How does a binder grip a helical surface that is crowded with acidic side chains yet broken up by hydrophobic patches? Burying a charged group costs it its water, so an interface here has to balance nonpolar contact against polar partnerships. The target is a DUF2116 family Zn-ribbon domain-containing protein from Candidatus Portnoybacteria, and the binder is a nanobody. All structures and binding effects below are a prediction model's estimates, not measurements.

Target sequence: MLIKICQICKKPFKALSSPYIKFCSIECVDEAYKNRQLDQETINYAIKLIGDKSEREREREREREEISTETLREFFFLEILKINHLLSKKECEEQEKEILENENYDKQK

Starting nanobody: QVQLQESGGGLVQAGGSLRLSCAASGSVSRIYIMGWYRQAPGKEREFVAAIKRNGVTDYADSVKGRFTISRDNAKNTVYLQMNSLKPEDTAVYYCAVKLAVVLELYYWGQGTQVTVSS

The predicted pose of the binder on its target:
């Protein structure tokens, strides 16, 4: 565990040594996302992790090609929360399920 | 950039009914949750009812069985059917929307007065 400085609120916080952990709270990630304050390293890493999941889950990769832009933004935001360890594994799974249910509702009509 | 227009408020006798409507417009494609809050004089704003795009609803205990929330996704409009109204339901009713599942994108209407007389 290291002491890091949050990129948004500038407050110290305890975190793992990962160079990709940059935000202390969900509120700070939300602020960074809304105000276009996400650095390119964070954006690139989140996109890479999303792509790596698709390679391991090729069937779901085809399903993602039909996913709306709004839903892709939600997955991107959620990935940043995961990278910063701001949600538990269970919370991540619950949010992913809810995002997909919201997307898939339109397809059932 | 989302505009909320409430309607349907007014004065009604106890035991009566009202139907509130709220239409969302502007830079909006789809809305995850639409709902209603209310604020009586001298009290804090409180939750009344909410409905997800998929039709799942949630109600405050104080209105359960008397109020019914519904929505028309094509019109981005939410409705609140209020039956068996009581004087304690008197409040300003506010429409609220949450645009996204994870992102905290909330918008509020200006409010509509509901007055229930004895």
């Amino acid at each position: 565990m290291l002491i890091k400085i949050c990129q948004i609120c500038k407050k110290p916080f305890k975190a793992l040594s990962s160079p990709y952990i940059k935000f202390c709270s969900i509120e700070c990630v939300d602020e960074a996302y809304k105000n276009r304050q996400l650095d390119q390293e964070t954006i690139n890493y989140a996109i890479k992790l999303i792509g790596d999941k698709s390679e391991r889950e090729r069937e779901r990769e085809r399903e993602r090609e039909e996913i709306s832009t709004e839903t892709l933004r939600e997955f991107f935001f959620l990935e940043i929360l995961k990278i910063n360890h701001l949600l538990s594994k269970k919370e991540c799974e619950e949010q992913e399920k809810e995002i997909l249910e919201n997307e898939n509702y339109d397809k059932q009509k | 950039q989302v505009q909320l227009q409430e309607s349907g408020g007014g004065l009604v006798q106890a035991g009566g009914s009202l139907r509130l409507s709220c239409a969302a417009s502007g830079s909006v494609s789809r809305i995850y949750i639409m709902g209603w809050y209310r604020q009586a004089p001298g009290k804090e704003r409180e939750f009344v009812a909410a409905i997800k795009r998929n039709g799942v609803t949630d109600y405050a205990d104080s209105v359960k069985g008397r109020f019914t929330i519904s929505r028309d996704n094509a019109k981005n409009t939410v409705y609140l059917q209020m039956n068996s109204l009581k004087p304690e339901d008197t409040a300003v009713y506010y429409c609220a929307v949450k645009l996204a599942v994870v992102l905290e994108l909330y918008y509020w209407g200006q409010g509509t007065q509901v007055t229930v007389s004895s």

Numbering is sequential along each chain, not by an antibody scheme. Each variant is built on and compared with the best design so far, called the reference, which is initially the starting nanobody. Substitutions are always in the binder.

How does Asn54Leu, in CDR2, change binding? It leaves predicted binding about as it is. Asparagine rests against the target's Tyr105, and leucine keeps that contact while also reaching Glu101. Gains and losses elsewhere may cancel out: binder Asn73 gains a hydrogen bond to Tyr105, while binder Arg30 loses one to target Ser68. The reference is unchanged.

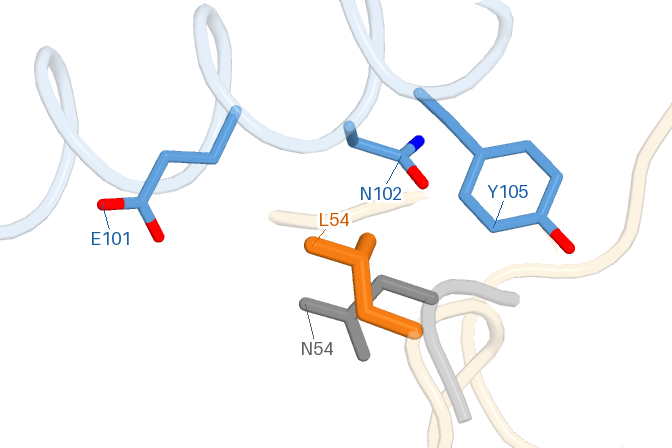
Asn54Leu near target Glu101, Asn102 and Tyr105, with the old side chain gray, the new one orange and target residues blue. These views use one predicted model apiece and draw its polar contacts as dashes; the text goes by what most predictions agree on, which may be fewer bonds.

After Lys52His, in CDR2, does binding go down? Yes, it is predicted to fall. Lysine forms a salt bridge with the target's Glu98, whereas the variant cannot be placed reliably on the target. Histidine is shorter and mostly uncharged, so it probably cannot maintain that pairing. Lys52 stays.

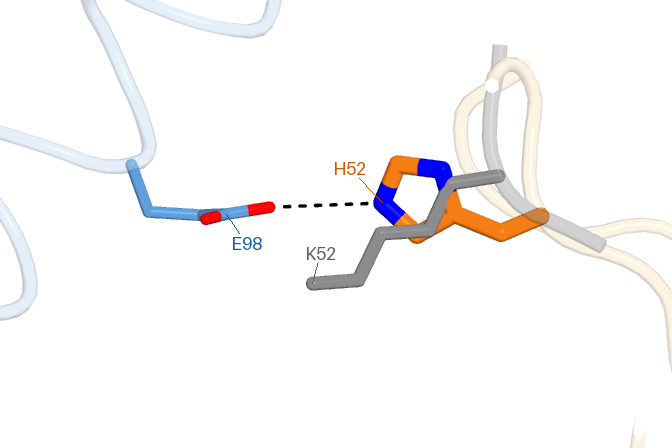
Lys52His beside target Glu98.

Does Arg53Trp + Gly55Leu, both in CDR2, improve or spoil binding? The pair spoils it in the model. Arginine's hydrogen bonds to target Asn102 and its salt bridge with Asp106 give way to tryptophan lying against Glu101, Asn102 and Tyr105. Neither glycine nor leucine at binder position 55 touches the target consistently, and binder Asn54 loses its contact with Tyr105. The blame cannot be divided, and neither substitution is kept.

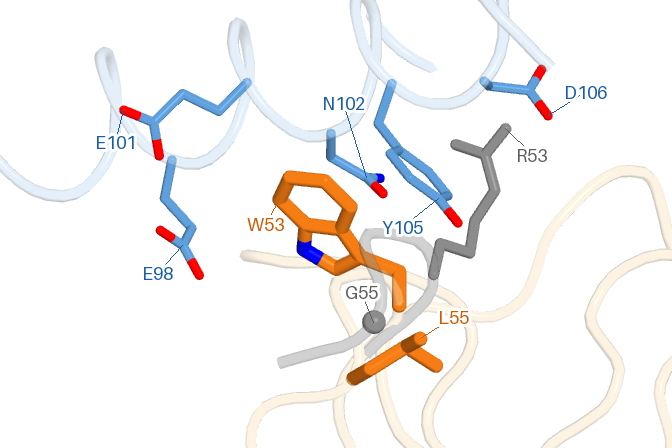
Arg53Trp + Gly55Leu with target Glu98, Glu101, Asn102, Tyr105 and Asp106.

Could Val102Leu + Leu103Glu, in CDR3, give a tighter hold? No, the predicted hold is far looser, with no dependable binding pose. In the reference, valine nestles against target Phe77, Gln95 and Ile99, leucine lies against Tyr33 and Phe77, and both backbones hydrogen-bond to Glu74. A carboxylate probably suits this aromatic patch poorly, though the larger residue at binder position 102 may also crowd it.

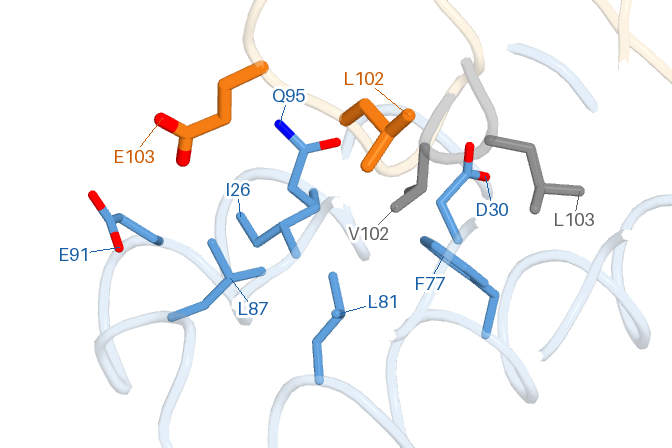
Val102Leu + Leu103Glu among target residues including Ile26, Asp30, Phe77 and Gln95.

What does Arg53Lys + Leu103Thr do to binding? It sharply erodes predicted binding, and the model finds no convincing placement. Lysine retains the charge that pairs with target Asp106 but offers fewer hydrogen-bond donors for Asn102. Threonine is shorter and more polar than the leucine covering target Tyr33 and Phe77. Either change could be responsible.

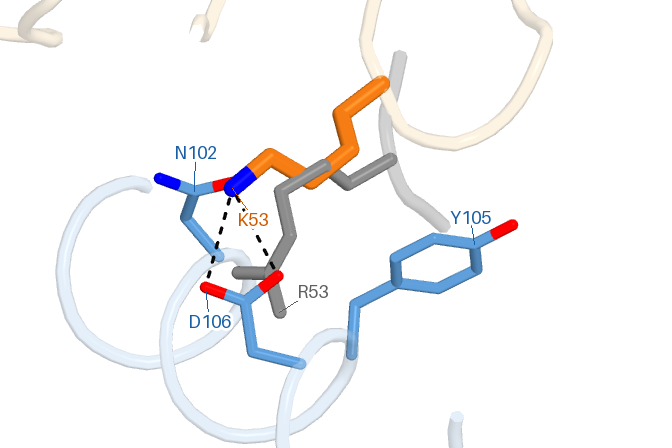
Arg53Lys with target Asn102, Tyr105 and Asp106.

Does binding drop after Val101Asn + Val102Trp, in CDR3? Yes, the prediction drops steeply and the pose becomes uncertain. The reference's Val101 fits against target Glu98, Ile99 and Asn102, and both valines direct backbone hydrogen bonds to Glu74. Added polarity at one position and much more bulk at the next plausibly disturb this close fit, so the valines remain.

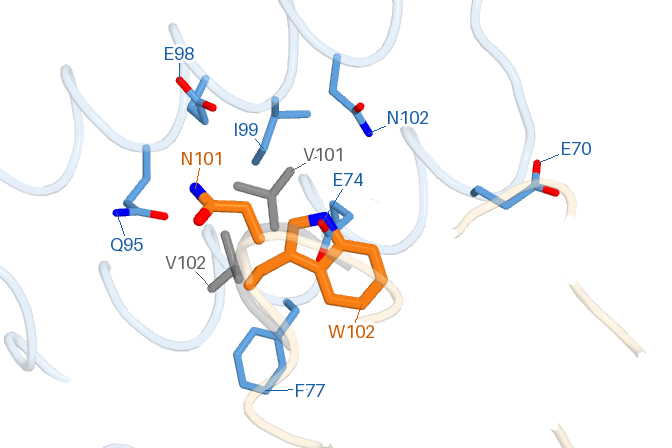
Val101Asn + Val102Trp laid onto the reference's pose, near target residues including Glu74, Phe77, Glu98 and Ile99.

Does Arg53Trp + Glu104Arg tend to help or harm binding? It is predicted to help. Tryptophan again trades arginine's polar contacts for a place against target Glu101, Asn102 and Tyr105, this time with a backbone hydrogen bond to Tyr105. In CDR3, Arg104 keeps the backbone hydrogen bond to target Lys34 and adds contact with Ile26 and Asp30.

Replacing a negative charge with a positive one near target Glu27 and Asp30 makes chemical sense. Still, neither substitution is tested alone, and tryptophan has also appeared in a losing pair, so the credit belongs to the combination. This variant becomes the reference.

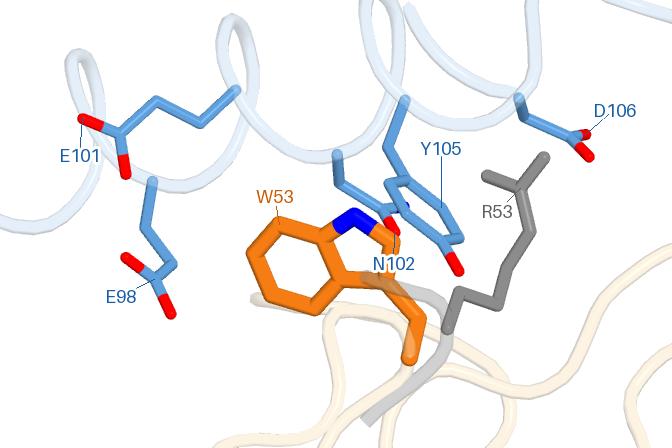
Arg53Trp with target Glu98, Glu101, Asn102, Tyr105 and Asp106.

Might Tyr32Leu + Arg104Ile tighten the hold? No, the computed hold is much weaker, and no reliable pose emerges. In CDR1, leucine cannot supply tyrosine's hydrogen bond to target Glu98. Isoleucine removes the long, positive side chain that lies along target Ile26 and Asp30. Both losses may matter on so acidic a surface.

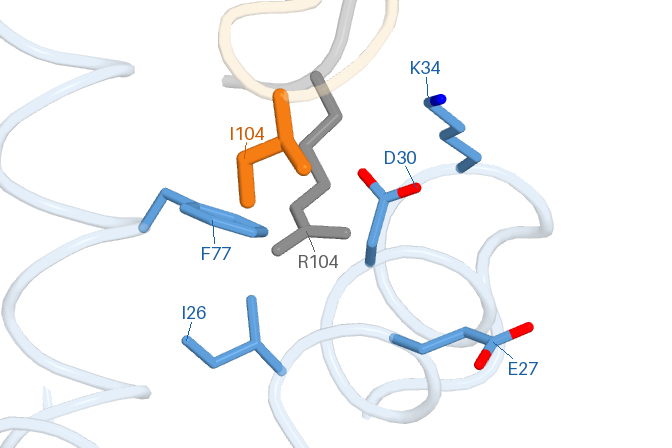
Arg104Ile laid onto the reference's pose, with target Ile26, Glu27, Asp30, Lys34 and Phe77.

How does Tyr32Arg + Val101Ile affect binding? It erodes predicted binding. Arg32 gives up tyrosine's contacts with target Glu98, instead forming salt bridges with Glu70 and Glu74 and a hydrogen bond to Asn102. Isoleucine touches the same residues as valine. Nearby, binder Arg30 loses its hydrogen bond to target Thr71, and binder Ala100 loses contact with Glu74. New salt bridges evidently do not guarantee a better design, and the pair is dropped.

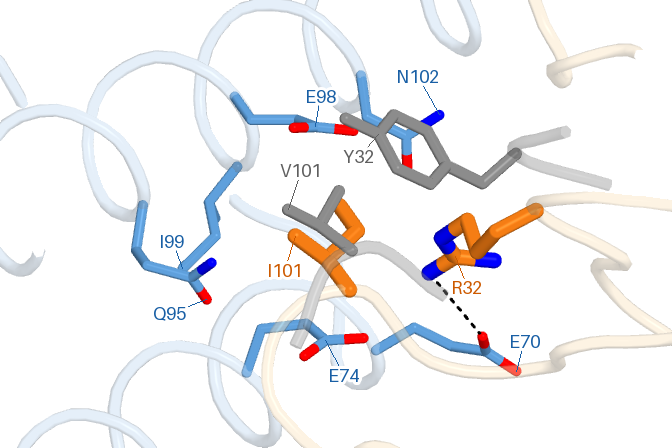
Tyr32Arg + Val101Ile with target Glu70, Glu74, Gln95, Glu98, Ile99 and Asn102.

Does Tyr32Phe lower binding? Yes, it goes down in the model. The ring still lies against target Glu98, but without the hydroxyl it cannot hydrogen-bond there. Binder Val101 also loses side-chain contact with target Glu74. Since only the hydroxyl is removed, its bond is the likeliest reason to keep tyrosine.

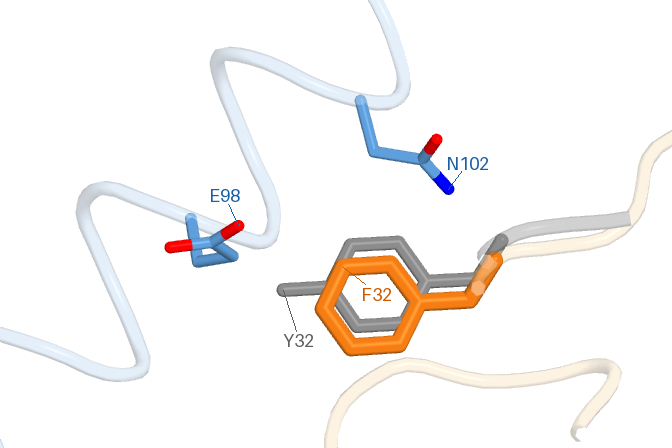
Tyr32Phe beside target Glu98 and Asn102.

Does Val102Thr + Leu105Ser, in CDR3, improve or spoil binding? It is expected to spoil it badly. Threonine adds a hydrogen bond to target Glu74 and still touches Phe77 and Ile99, but no longer Gln95. Serine hydrogen-bonds to target Asp30 and Lys34, where leucine only grazes Lys34. Binder Val101 also loses contact with target Asn102. The new bonds may not repay the cost of burying polar groups, though the two substitutions cannot be judged separately.

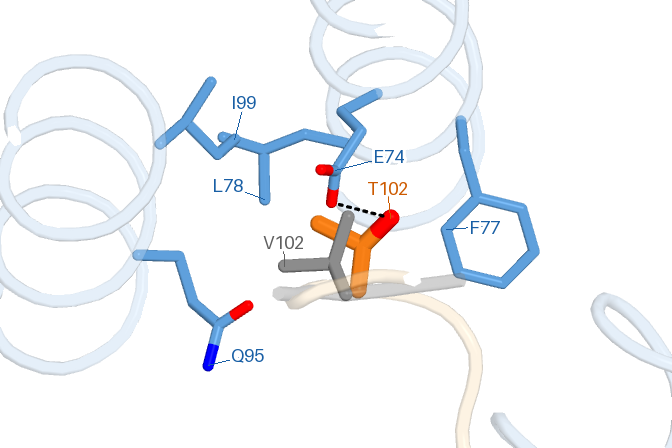
Val102Thr with target Glu74, Phe77, Leu78, Gln95 and Ile99.

Could Arg30Lys + Leu103His strengthen the grip? No, the modelled grip is far weaker and the binder has no settled position. In CDR1, the reference's Arg30 hydrogen-bonds to target Thr71 and forms salt bridges with Glu103 and Asp106, a spread that lysine's single amine may not cover. Histidine brings a polar ring to where leucine meets target Tyr33, Arg73, Glu74 and Phe77. Either could upset the interface.

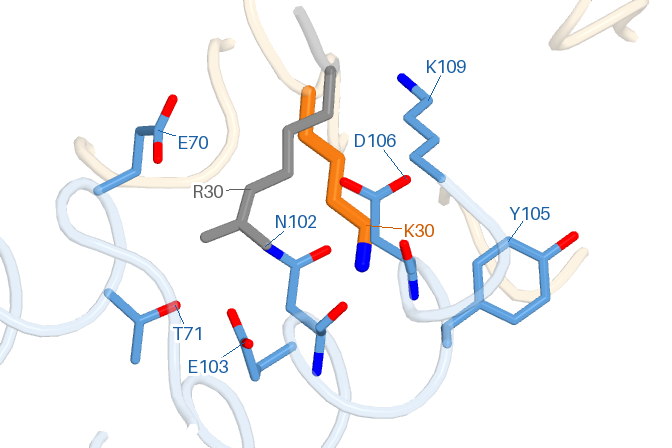
Arg30Lys laid onto the reference's pose, near target residues including Thr71, Glu103 and Asp106.

What does Trp53Phe do to binding? It boosts predicted binding. Phenylalanine lies against the same target residues, Glu101, Asn102 and Tyr105, although the hydrogen bonds to Tyr105 from this position and from binder Asn73 disappear. The contacts do not explain the gain; perhaps the smaller ring fits more easily. This variant becomes the reference.

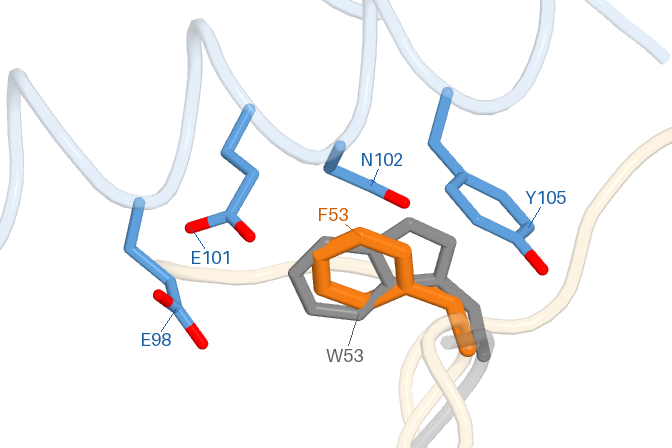
Trp53Phe with target Glu98, Glu101, Asn102 and Tyr105.

After Phe53Arg + Val101Tyr, does binding decline? Yes, the predicted decline is large, with no trustworthy pose. Arginine removes the ring beside target Tyr105, but the starting design holds a pose with arginine there. Suspicion therefore leans toward tyrosine, which may be too large for valine's space among target Glu74, Glu98, Ile99 and Asn102, although this pair cannot prove it.

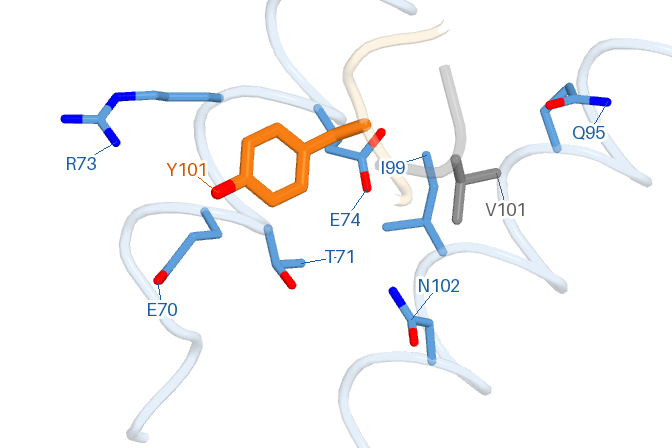
Val101Tyr laid onto the reference's pose, near target residues including Glu74, Gln95, Ile99 and Asn102.

With Phe53 in place, does Tyr32Phe help or harm binding? It harms predicted binding here too. The ring again stays against target Glu98 while the hydrogen bond vanishes, and this time binder Ala100 loses contact with target Glu74. The same result in a second background strengthens the case for the hydroxyl.

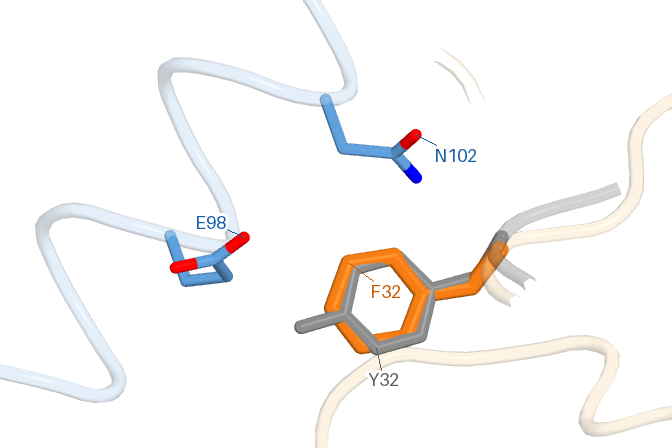
Tyr32Phe with target Glu98 and Asn102.

Could Arg30Asn + Phe53Ile give a firmer hold? No, the computed hold is far looser, and the placement is unreliable. Short, neutral asparagine cannot reproduce arginine's salt bridge with target Glu103. Isoleucine replaces the flat ring against target Glu101, Asn102 and Tyr105 with a branched side chain. Both are plausible costs, and neither substitution is kept.

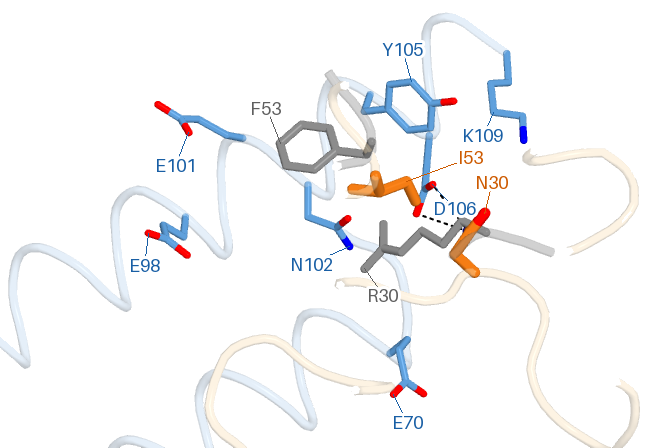
Arg30Asn + Phe53Ile near target residues including Glu101, Asn102, Tyr105 and Asp106.

How does Arg30His change binding? It greatly erodes predicted binding, leaving no credible pose. Arginine spans target Thr71, Glu103 and Asp106, and histidine probably lacks both the reach and the steady positive charge to do so. This lone substitution shows the importance of Arg30, which the pairs containing lysine and asparagine only suggest.

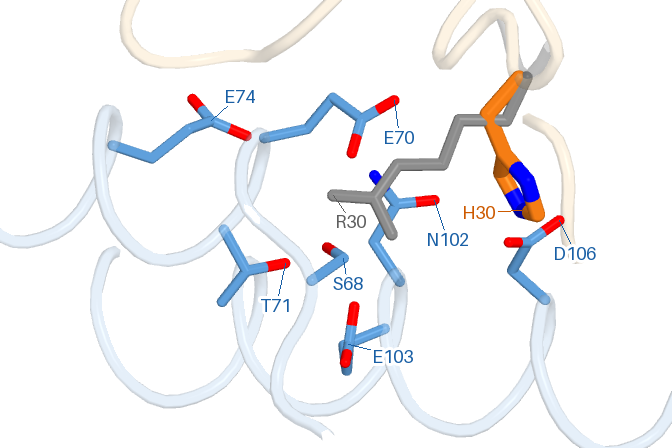
Arg30His laid onto the reference's pose, near target residues including Thr71, Glu103 and Asp106.

The best design overall is the starting nanobody with Arg53Phe + Glu104Arg. Its predicted binding is far better than that of the start, and its interface is modelled with moderate confidence. In this structure, binder Arg104 also forms a salt bridge with target Glu27.

Final nanobody: QVQLQESGGGLVQAGGSLRLSCAASGSVSRIYIMGWYRQAPGKEREFVAAIKFNGVTDYADSVKGRFTISRDNAKNTVYLQMNSLKPEDTAVYYCAVKLAVVLRLYYWGQGTQVTVSS

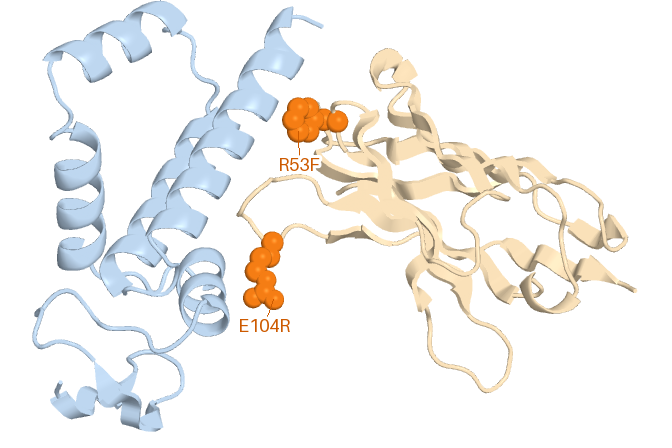
The whole final complex, with the target pale blue, the binder pale orange and side chains that differ from the start as orange spheres.

The predictions favor a compact, nonpolar CDR3 core. Binder Val101, Val102 and Leu103 cover the target's Tyr33, Phe77 and Ile99 while their backbone hydrogen-bonds to Glu74. Every variant that makes this stretch bulkier or more polar fares worse, although each carries two substitutions.

Around that core, the predictions favor long, positive side chains facing particular acids: binder Arg30 at target Glu103 and Asp106, Lys52 at Glu98 and, on less direct evidence, Arg104 near Glu27 and Asp30. Binder position 32 does best as tyrosine, with its hydroxyl on target Glu98. Position 53 does better with phenylalanine than tryptophan against target Tyr105, while position 54 accepts asparagine or leucine.

The changes to avoid are histidine in place of Arg30 or Lys52, loss of the Tyr32 hydroxyl, and new polar contacts made at the expense of the nonpolar core.